# Fitting an antibody to the charged surface of a cupin

How do you grip a surface that mixes opposite charges, exposed backbone and small hydrophobic patches? This site on a cupin from Roseateles poses that problem: every polar group a binder covers gives up water and needs a new partner.

Target sequence: MPDGPLRLLVNRYVIREGANLPWHLHPEQRYAYVESGSIRVEDERGNSQVYAPGQTLVEQRQVVHRGINLGQGEVSLLVFDYVPRGVHTNTVVRTSAP

Starting antibody Fv: VH: EVKLQQSGAELARPGTSVKLSCKASGYDLTDHAMQWIKQRPGQGLEWIGAVNPEIGYTRFSQKFKGKATLTADKSSSTAYMQLSSLSSEDSAVYFCARQFNIYGPSGEIYLDYWGQGTSVTVSA VL: DIVMTQSQKFMSTSIGDRVSITCKASQNIGEFLAWYQQKPGQSPKLLIYSASNRATGVPDRFIGSESGTDFTLTISNMQSEDLADYFCQQDGKYPYAFGAGTKLELK

This is the structural model for those sequences.
Amino acid sequence: MPDGPLRLLVNRYVIREGANLPWHLHPEQRYAYVESGSIRVEDERGNSQVYAPGQTLVEQRQVVHRGINLGQGEVSLLVFDYVPRGVHTNTVVRTSAP
Amino acid sequence: EVKLQQSGAELARPGTSVKLSCKASGYDLTDHAMQWIKQRPGQGLEWIGAVNPEIGYTRFSQKFKGKATLTADKSSSTAYMQLSSLSSEDSAVYFCARQFNIYGPSGEIYLDYWGQGTSVTVSA
Amino acid sequence: DIVMTQSQKFMSTSIGDRVSITCKASQNIGEFLAWYQQKPGQSPKLLIYSASNRATGVPDRFIGSESGTDFTLTISNMQSEDLADYFCQQDGKYPYAFGAGTKLELK
């Protein structure tokens, strides 16, 4: 959890068929709920896990990872970010894979 | 910078096959679907299909099922389209185009980068 | 399958005019429609995505709008560099589809 006053950012992200989330990290820990579809999350340490509708996932702060849409159809995620006040984003995209 | 470099012009005989390539640079091929589009001389754009380069899943318009095969090779950063059983109807320019997905509540997409096109001419 | 109809194959216009190009979807596609510009000998270029949003670097004179299944690309104050073919594409439901195109010409 970050220090000081926090705000909660709540967003829905839709990952279309044929799209993947590139390698990225979150400065603060991210929480997500899979509303639909199946997504594989891989990190640079070699860990990999598949999440299905109704499951939740926690993305550790500062850990580089990516998401892969496994299906025909879209993935819909409900995403929660607790960030310091004044912060509007919680994602930093990497241009190269680990 | 993102670039899609397509293979050179093809001259082919009826009944044969050709395999067109689309080499991607400036991004990881597997992060974006690749769409393929046909344009006959003096005519409009016709959607052929799309491939997910990460997992190999494909979608086609009905007209191109059995005509086109879409593949991708991550190691060479190249997407391919094979056209089979060629006829004069297949003479056209063929484009590859990268699909960009806006990550937001609606999952909006568009084709942000296009290859230069490959001309295929089928003649006896 | 969804058919996209651009009823005008050619449109004659003059520099400085307001011109509107129409595209009709055979089914409800929401806002999942893009407009592409193609000049002779070139690949298509994205102008408008999601029915009304301009792509980066596209001049403000290009305006996308929708009403039901009717979509319009409007060019206010038409410029000589805007003489081109214009295609709509639905990208909401597989298989995706393009309209047949509209060519802008000088009077």
């Amino acid at each position: 959890m970050p220090d000081g006053p926090l705000r909660l950012l709540v967003n829905r992200y839709v990952i279309r068929e044929g799209a993947n989330l590139p390698w990225h990290l979150h400065p603060e820990q991210r929480y997500a709920y899979v509303e639909s579809g199946s997504i594989r999350v891989e990190d640079e340490r070699g860990n990999s896990q598949v999440y299905a509708p109704g499951q939740t996932l926690v993305e550790q702060r500062q850990v580089v990872h990516r998401g892969i849409n496994l299906g025909q159809g879209e993935v819909s995620l409900l995403v929660f970010d607790y960030v310091p006040r004044g912060v509007h984003t919680n994602t930093v995209v990497r241009t190269s894979a680990p | 910078e993102v670039k899609l470099q397509q293979s050179g012009a093809e001259l082919a005989r009826p009944g044969t096959s050709v395999k067109l390539s689309c080499k991607a640079s400036g991004y990881d091929l597997t992060d974006h679907a690749m769409q393929w589009i046909k344009q006959r001389p003096g005519q409009g754009l016709e959607w052929i299909g799309a491939v997910n380069p990460e997992i190999g899943y494909t979608r086609f318009s009905q007209k191109f099922k059995g005509k086109a095969t879409l593949t991708a090779d991550k190691s060479s950063s190249t997407a391919y389209m094979q056209l089979s059983s060629l006829s004069s109807e297949d003479s056209a320019v063929y484009f590859c185009a990268r699909q960009f997905n806006i990550y937001g509540p609606s999952g909006e997409i568009y084709l942000d980068y296009w290859g230069q096109g490959t001309s295929v001419t089928v003649s006896a | 399958d969804i058919v996209m109809t651009q009823s005008q194959k050619f449109m004659s216009t003059s520099i400085g005019d307001r011109v509107s190009i129409t595209c009709k979807a055979s089914q409800n596609i929401g806002e999942f429609l893009a407009w592409y510009q193609q000049k002779p000998g070139q690949s298509p270029k994205l102008l408008i995505y999601s029915a009304s949003n301009r792509a980066t670097g596209v001049p403000d004179r290009f305006i996308g709008s929708e009403s039901g299944t009717d979509f319009t690309l409007t060019i206010s104050n038409m410029q000589s560099e805007d003489l081109a073919d214009y295609f709509c594409q639905q990208d909401g439901k597989y298989p995706y589809a393009f309209g047949a195109g509209t060519k802008l010409e000088l009077k």

Binder residues are marked HC (heavy chain) or LC (light chain), and unmarked residues belong to the target. Numbering is sequential along each chain.

At the start, CDR-H2 faces Glu17, Gly18, Arg40 and Arg66, while CDR-H3 meets Val14, Arg16, Ala19 and Leu21. Each design is built on the best so far, called the template. All structures and outcomes here are computed predictions, untested by experiment.

## HC Y103H

Does HC Y103H make the antibody a weaker binder?

Result: No, it is predicted to bind more strongly.

In CDR-H3, HC Tyr103 rests against Leu21. Histidine keeps that contact, adds Tyr13 and His24, and hydrogen-bonds to Arg30. Nearby, HC Phe100 and HC Pro105 gain packing, so the benefit may come from the whole loop settling in. This design becomes the template.

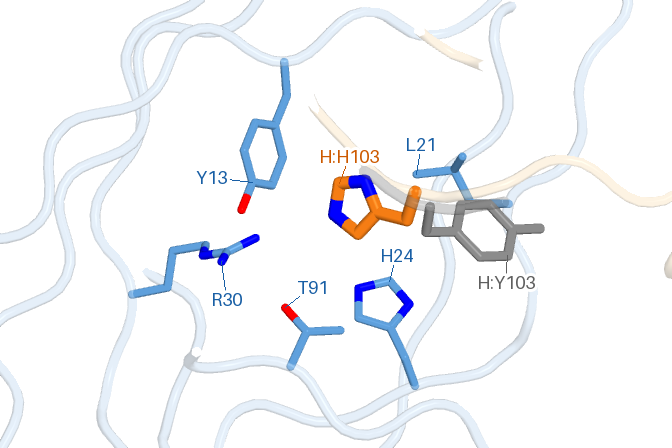
HC Y103H beside Tyr13, Leu21, His24 and Arg30, with the old binder laid onto the new pose, the old side chain gray, the new one orange and target residues blue. Here and below, any dashes link polar atoms that lie close in one sampled model; only those that persist from model to model count as bonds in the text.

## HC E54R

Judge the HC E54R variant: does binding drop?

Result: Yes, predicted binding drops.

HC Glu54, in CDR-H2, forms salt bridges with Arg40 and Arg66. Arginine still touches Ile68 and finds a hydrogen bond to Asn20, but it brings positive charge to an already positive pair. That repulsion probably explains why the pose shifts and HC Asn52 loses its hydrogen bonds. The template keeps glutamate.

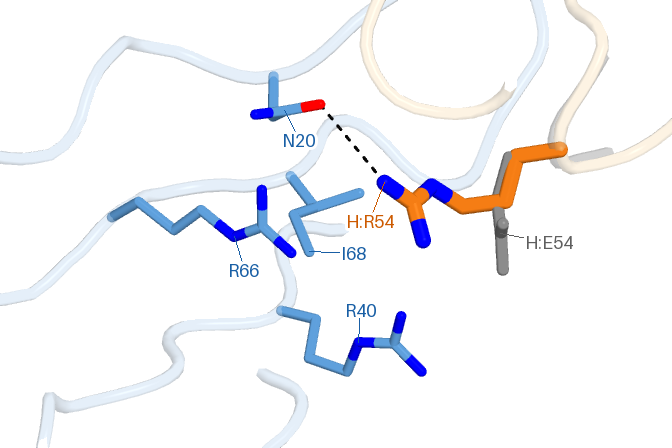
HC E54R near Asn20, Arg40, Arg66 and Ile68, with the old binder laid onto the new pose.

## HC I55T

What happens to affinity when HC I55T is introduced?

Result: Modelled affinity holds steady.

HC Ile55 in CDR-H2 leans on Leu70, whereas the smaller, more polar threonine only grazes Ile68, Asn69 and Leu70. This hydrophobic contact seems to contribute little, or is offset by new packing of HC Asn52 against Gly18. Isoleucine stays.

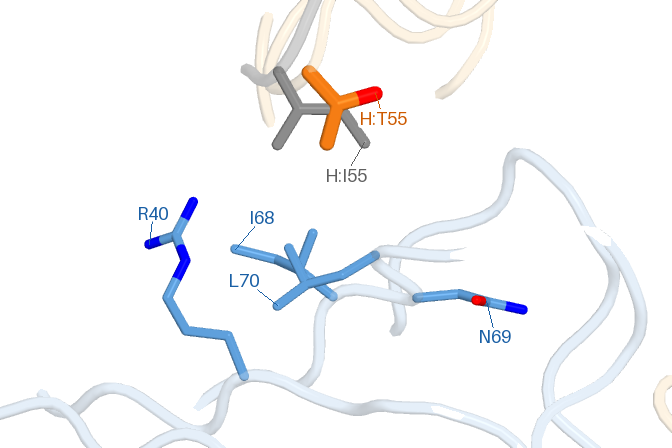
HC I55T with Arg40, Ile68, Asn69 and Leu70.

## HC Y57D

How does predicted affinity change with HC Y57D?

Result: Predicted affinity falls sharply.

HC Tyr57, also in CDR-H2, hydrogen-bonds to Glu17 and lies against Glu17, Gly18 and Gln72. The aspartate design yields no reliable structure of the complex, so its contacts are unknown. Losing the ring and placing an acid near Glu17 are both plausible costs. The substitution is discarded.

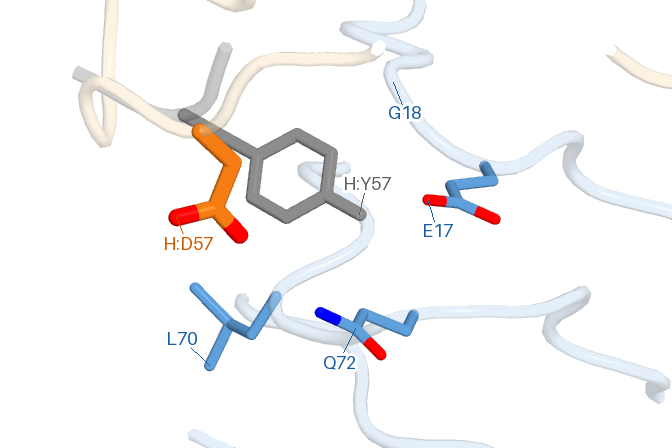
HC Y57D with Glu17, Gly18, Leu70 and Gln72.

## HC Y27K

Does HC Y27K weaken the binder?

Result: No, computed binding is essentially unchanged.

Neither tyrosine nor lysine makes a lasting target contact from this CDR-H1 position. Elsewhere, HC Tyr57 lets go of Gln72 and LC Tyr94 of Glu17, apparently at little cost. The template stands.

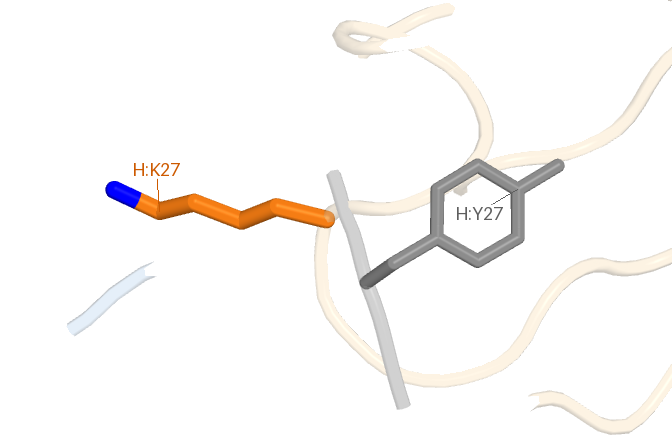
HC Y27K, with the old binder laid onto the new pose and no target residue close enough to draw.

## HC N101S

Consider HC N101S: does binding drop?

Result: No, it is predicted to hold steady.

HC Asn101 in CDR-H3 touches Ala19 and hydrogen-bonds to the Asn20 backbone. The shorter serine only brushes Ala19, Asn20 and Pro22, which suggests that asparagine's contacts bring little net benefit. Serine is not carried forward.

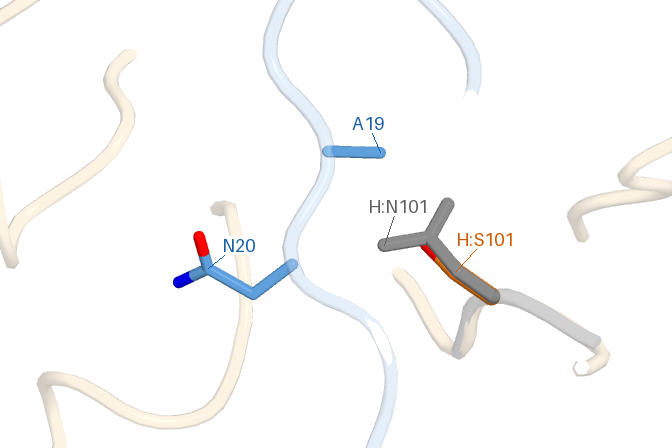
HC N101S beside Ala19 and Asn20.

## HC N101Q

What happens to affinity with HC N101Q?

Result: Predicted affinity rises.

Glutamine carries the same amide one methylene farther out. It trades the Asn20 hydrogen bond for bonds to the backbone of Val14 and Arg16, and extends its packing from Ala19 to Arg16, Asn20 and Leu21. Reach is the likely advantage, since neither asparagine nor serine makes this set of contacts. This design is the new template.

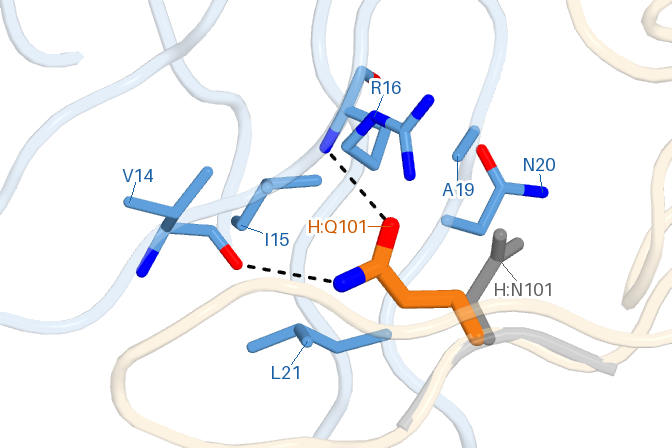
HC N101Q among Val14, Ile15, Arg16, Ala19, Asn20 and Leu21.

## HC T30K + HC Y57D

Does HC T30K + HC Y57D make a weaker binder?

Result: Yes, it is predicted to be much weaker.

In CDR-H1, the HC Thr30 backbone hydrogen-bonds to Asn20 and Arg66. Lysine keeps only the Asn20 bond and puts positive charge near Arg66. HC Asp57 loses tyrosine's hold on Glu17 and Gly18, merely skimming Gly71 and Gln72. HC Y57D was damaging alone on the previous template and may account for much of the loss, but lysine's share is unknown. Neither is kept.

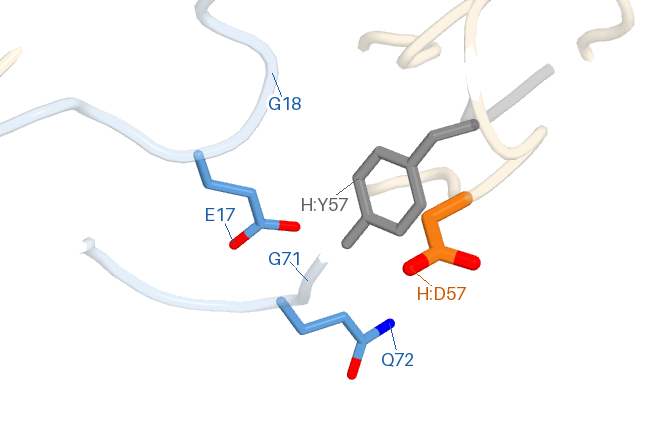
HC Y57D with Glu17, Gly18, Gly71 and Gln72.

## HC H103Y

Judge the reversion HC H103Y: does binding drop?

Result: No, modelled binding holds steady.

Tyrosine lacks histidine's contacts with His24, but now shares its packing against Tyr13, Leu21 and Thr91 and its hydrogen bond to Arg30. The starting tyrosine engaged only Leu21. With HC Gln101 in place, the loop apparently seats either polar ring well, so a substitution's value can depend on its neighbours. Histidine stays.

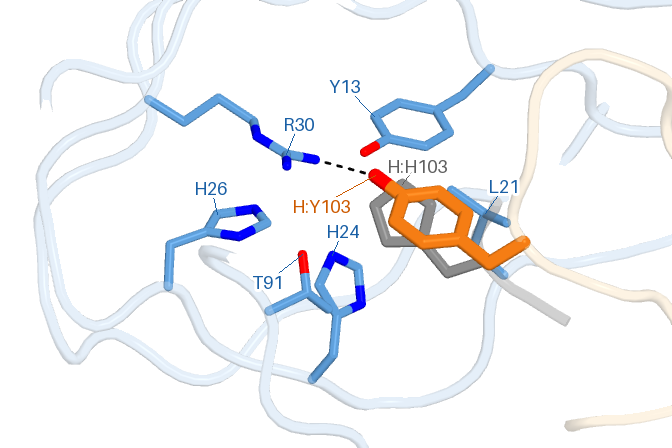
HC H103Y among Tyr13, Leu21, His24, His26, Arg30 and Thr91.

## HC Y57S

What does HC Y57S do to affinity?

Result: Computed affinity falls.

Serine retains a hydroxyl but makes no lasting target contact, giving up tyrosine's interactions with Glu17, Gly18 and Gln72. Contacts in CDR-H1 and CDR-H3 also disappear. Because serine is neutral, charge alone is unlikely to explain the earlier aspartate result, and the ring's size and reach seem to matter too. Tyrosine remains.

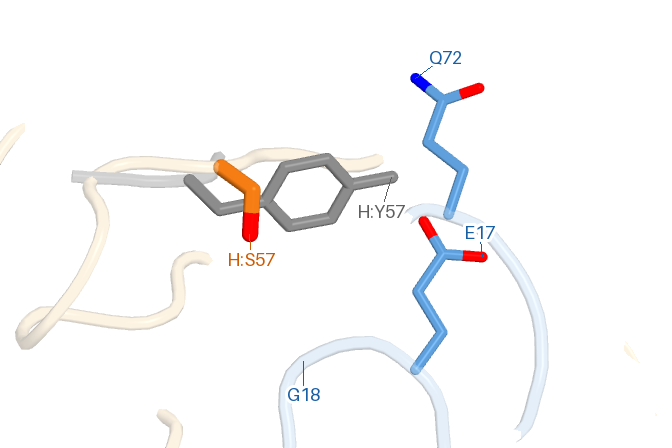
HC Y57S with Glu17, Gly18 and Gln72.

## HC H32F + LC Y94F

How does predicted affinity respond to HC H32F + LC Y94F?

Result: Predicted affinity rises.

In CDR-H1, HC His32 grazes Asn20, and phenylalanine grazes Asn20 and Pro22. In CDR-L3, LC Tyr94 touches Glu17 and hydrogen-bonds to its backbone, whereas phenylalanine has no stable contact. HC Arg59 and HC Pro105 gain packing against Glu17 and Asn11, respectively, but the contacts do not clearly explain the improvement. Neither substitution can be credited alone, and both enter the template.

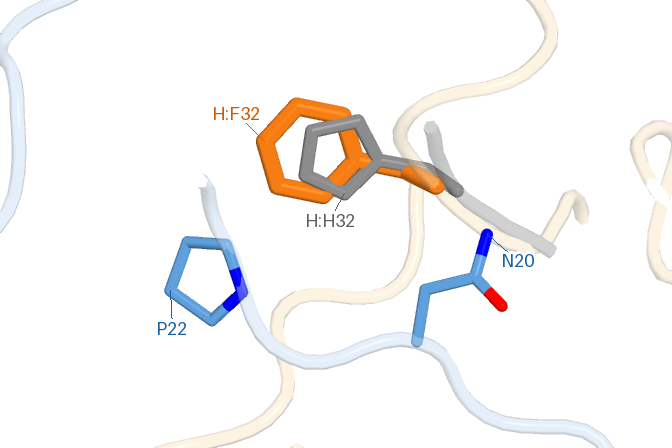
HC H32F beside Asn20 and Pro22.

## LC F32V

Does LC F32V weaken binding?

Result: No, predicted binding is about the same.

LC Phe32 in CDR-L1 only just reaches Arg16, and valine falls short. Binder backbone hydrogen bonds to Arg16 rearrange, with some gained and one lost. The ring appears dispensable, but the template is left as it is.

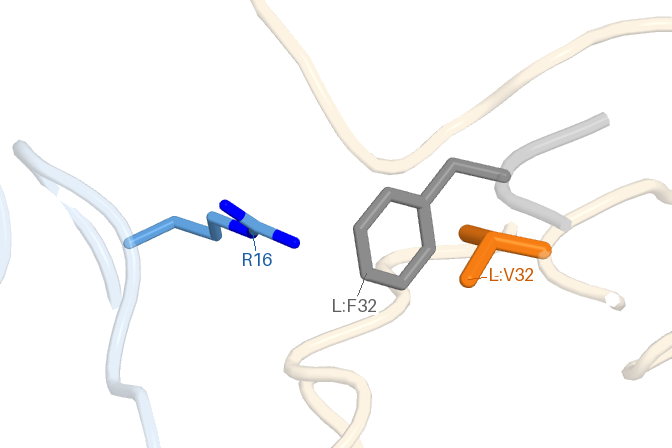
LC F32V near Arg16.

## HC I109V

Take HC I109V: does binding drop?

Result: No, it is expected to hold steady.

Both isoleucine and valine rest against Arg16 from this CDR-H3 position, and the light chain gains contacts with Arg16 and Glu17. The smaller branched side chain seems sufficient, though it offers no advantage and is not adopted.

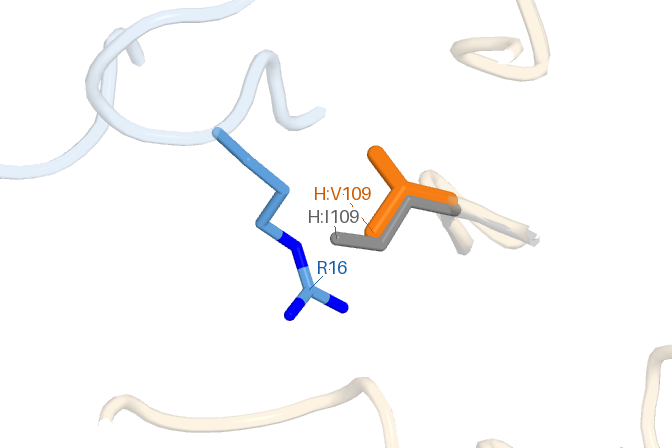
HC I109V beside Arg16.

## HC Y57L + HC G107W

What happens to affinity when HC Y57L + HC G107W is introduced?

Result: Modelled affinity falls steeply.

Leucine still touches Glu17 but loses tyrosine's hydrogen bond and its Gly18 contact. In CDR-H3, the backbone bond from HC Gly107 to Arg16 disappears, and the bulky tryptophan hardly meets Val14. Either change could be costly, and this design cannot separate them. Both are discarded.

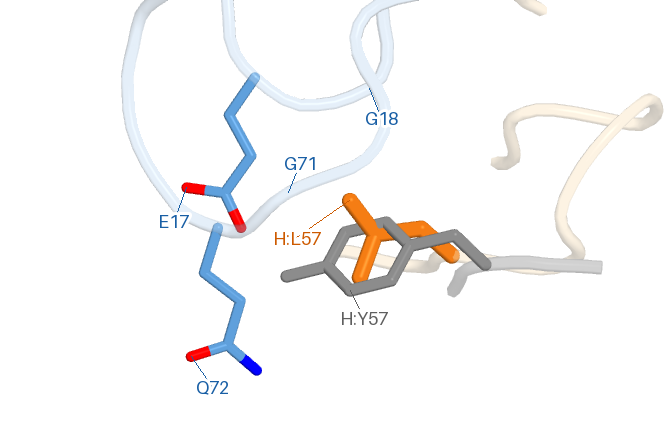
HC Y57L with Glu17, Gly18, Gly71 and Gln72.

## HC G26K + LC F32E

What change in predicted affinity follows HC G26K + LC F32E?

Result: Predicted affinity holds steady.

Like the glycine it replaces, HC Lys26 in CDR-H1 only brushes the target's C-terminal tail. LC Glu32 turns a glancing contact with Arg16 into a salt bridge, while contacts elsewhere with Leu70 and Glu17 are lost. Those losses, or the cost of stripping water from charges, may cancel the gain. The template is unchanged.

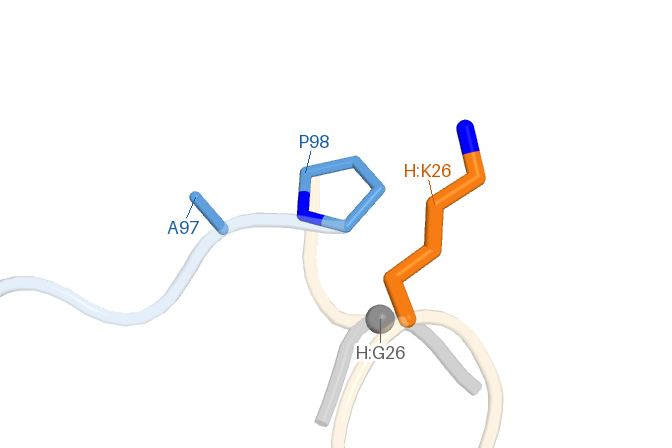
HC G26K near Ala97 and Pro98.

## HC A33Y

Does HC A33Y make the antibody a weaker binder?

Result: Yes, predicted binding is far weaker.

HC Ala33 in CDR-H1 lightly touches Gly18. Tyrosine presses against it, but HC Asn52 loses its own Gly18 packing, and HC Gln101 and HC Pro105 lose contact with Asn20 and Asn11, respectively. The large ring probably crowds an already snug fit. Alanine stays.

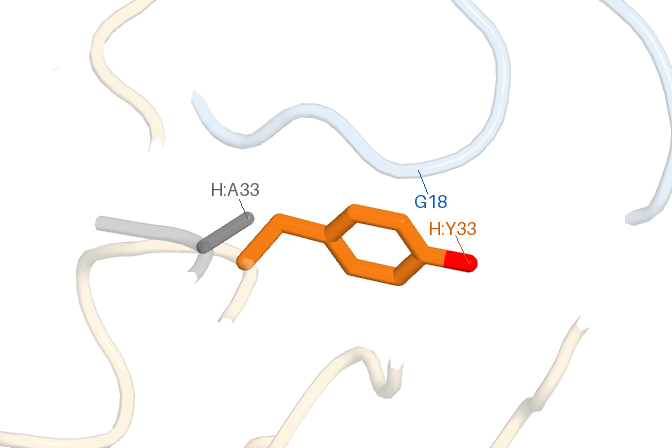
HC A33Y beside Gly18.

## HC G104M + HC P105Y

Judge HC G104M + HC P105Y: does binding drop?

Result: Yes, computed binding drops a long way.

In CDR-H3, HC Gly104 skims Tyr13 and Val14. Methionine packs against Tyr13 and Leu21 and forms a backbone-to-backbone bond with Val14, while HC Tyr105 keeps proline's contacts with Asn11 and Tyr13. However, the pose shifts, and CDR-H1 and CDR-H2 lose hydrogen bonds to Arg66, Trp23 and Gly18. Glycine and proline often shape turns, so replacing them may distort the loop, although their separate effects are unknown. Neither substitution is kept.

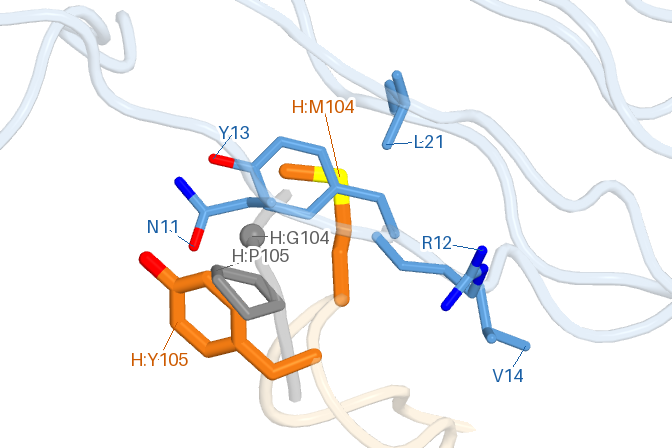
HC G104M + HC P105Y with Asn11, Arg12, Tyr13, Val14 and Leu21.

## What this cupin wants from a binder

The best design carries HC H32F + HC N101Q + HC Y103H + LC Y94F. It is predicted to bind far better than the start, with a confidently modelled interface.

Final sequence: VH: EVKLQQSGAELARPGTSVKLSCKASGYDLTDFAMQWIKQRPGQGLEWIGAVNPEIGYTRFSQKFKGKATLTADKSSSTAYMQLSSLSSEDSAVYFCARQFQIHGPSGEIYLDYWGQGTSVTVSA VL: DIVMTQSQKFMSTSIGDRVSITCKASQNIGEFLAWYQQKPGQSPKLLIYSASNRATGVPDRFIGSESGTDFTLTISNMQSEDLADYFCQQDGKFPYAFGAGTKLELK

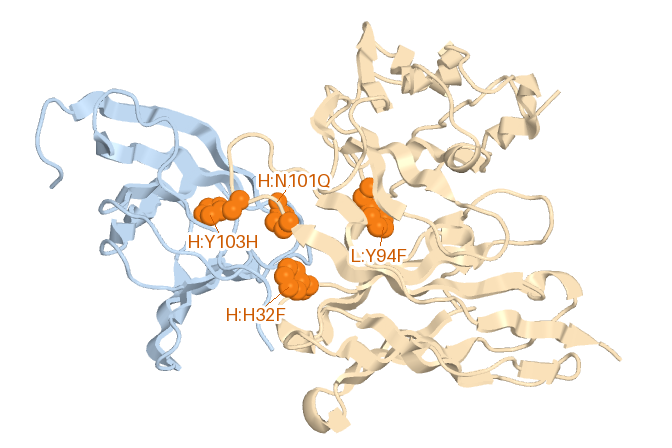
The whole final complex, with the target pale blue, the binder pale orange and side chains that differ from the start as orange spheres.

In CDR-H3, the predictions favor glutamine at HC 101, long enough to bond to the backbone of Val14 and Arg16. At HC 103 they favor a polar ring that packs against Tyr13 and Leu21 and bonds to Arg30: histidine, or tyrosine once HC Gln101 is present. In CDR-H2, they favor an acid at HC 54 facing Arg40 and Arg66, and tyrosine at HC 57 over Glu17 and Gly18. Phenylalanines at HC 32 and LC 94 help when introduced together, for unclear reasons.

HC 26, 27, 55 and 109 and LC 32 tolerate the substitutions tried without a predicted gain. The changes to avoid are positive charge at HC 54, loss of the HC Tyr57 ring and bulk at HC 33. On the less direct evidence of paired substitutions, the predictions also favor keeping HC Gly104, HC Pro105 and HC Gly107, which probably preserve the shape of CDR-H3.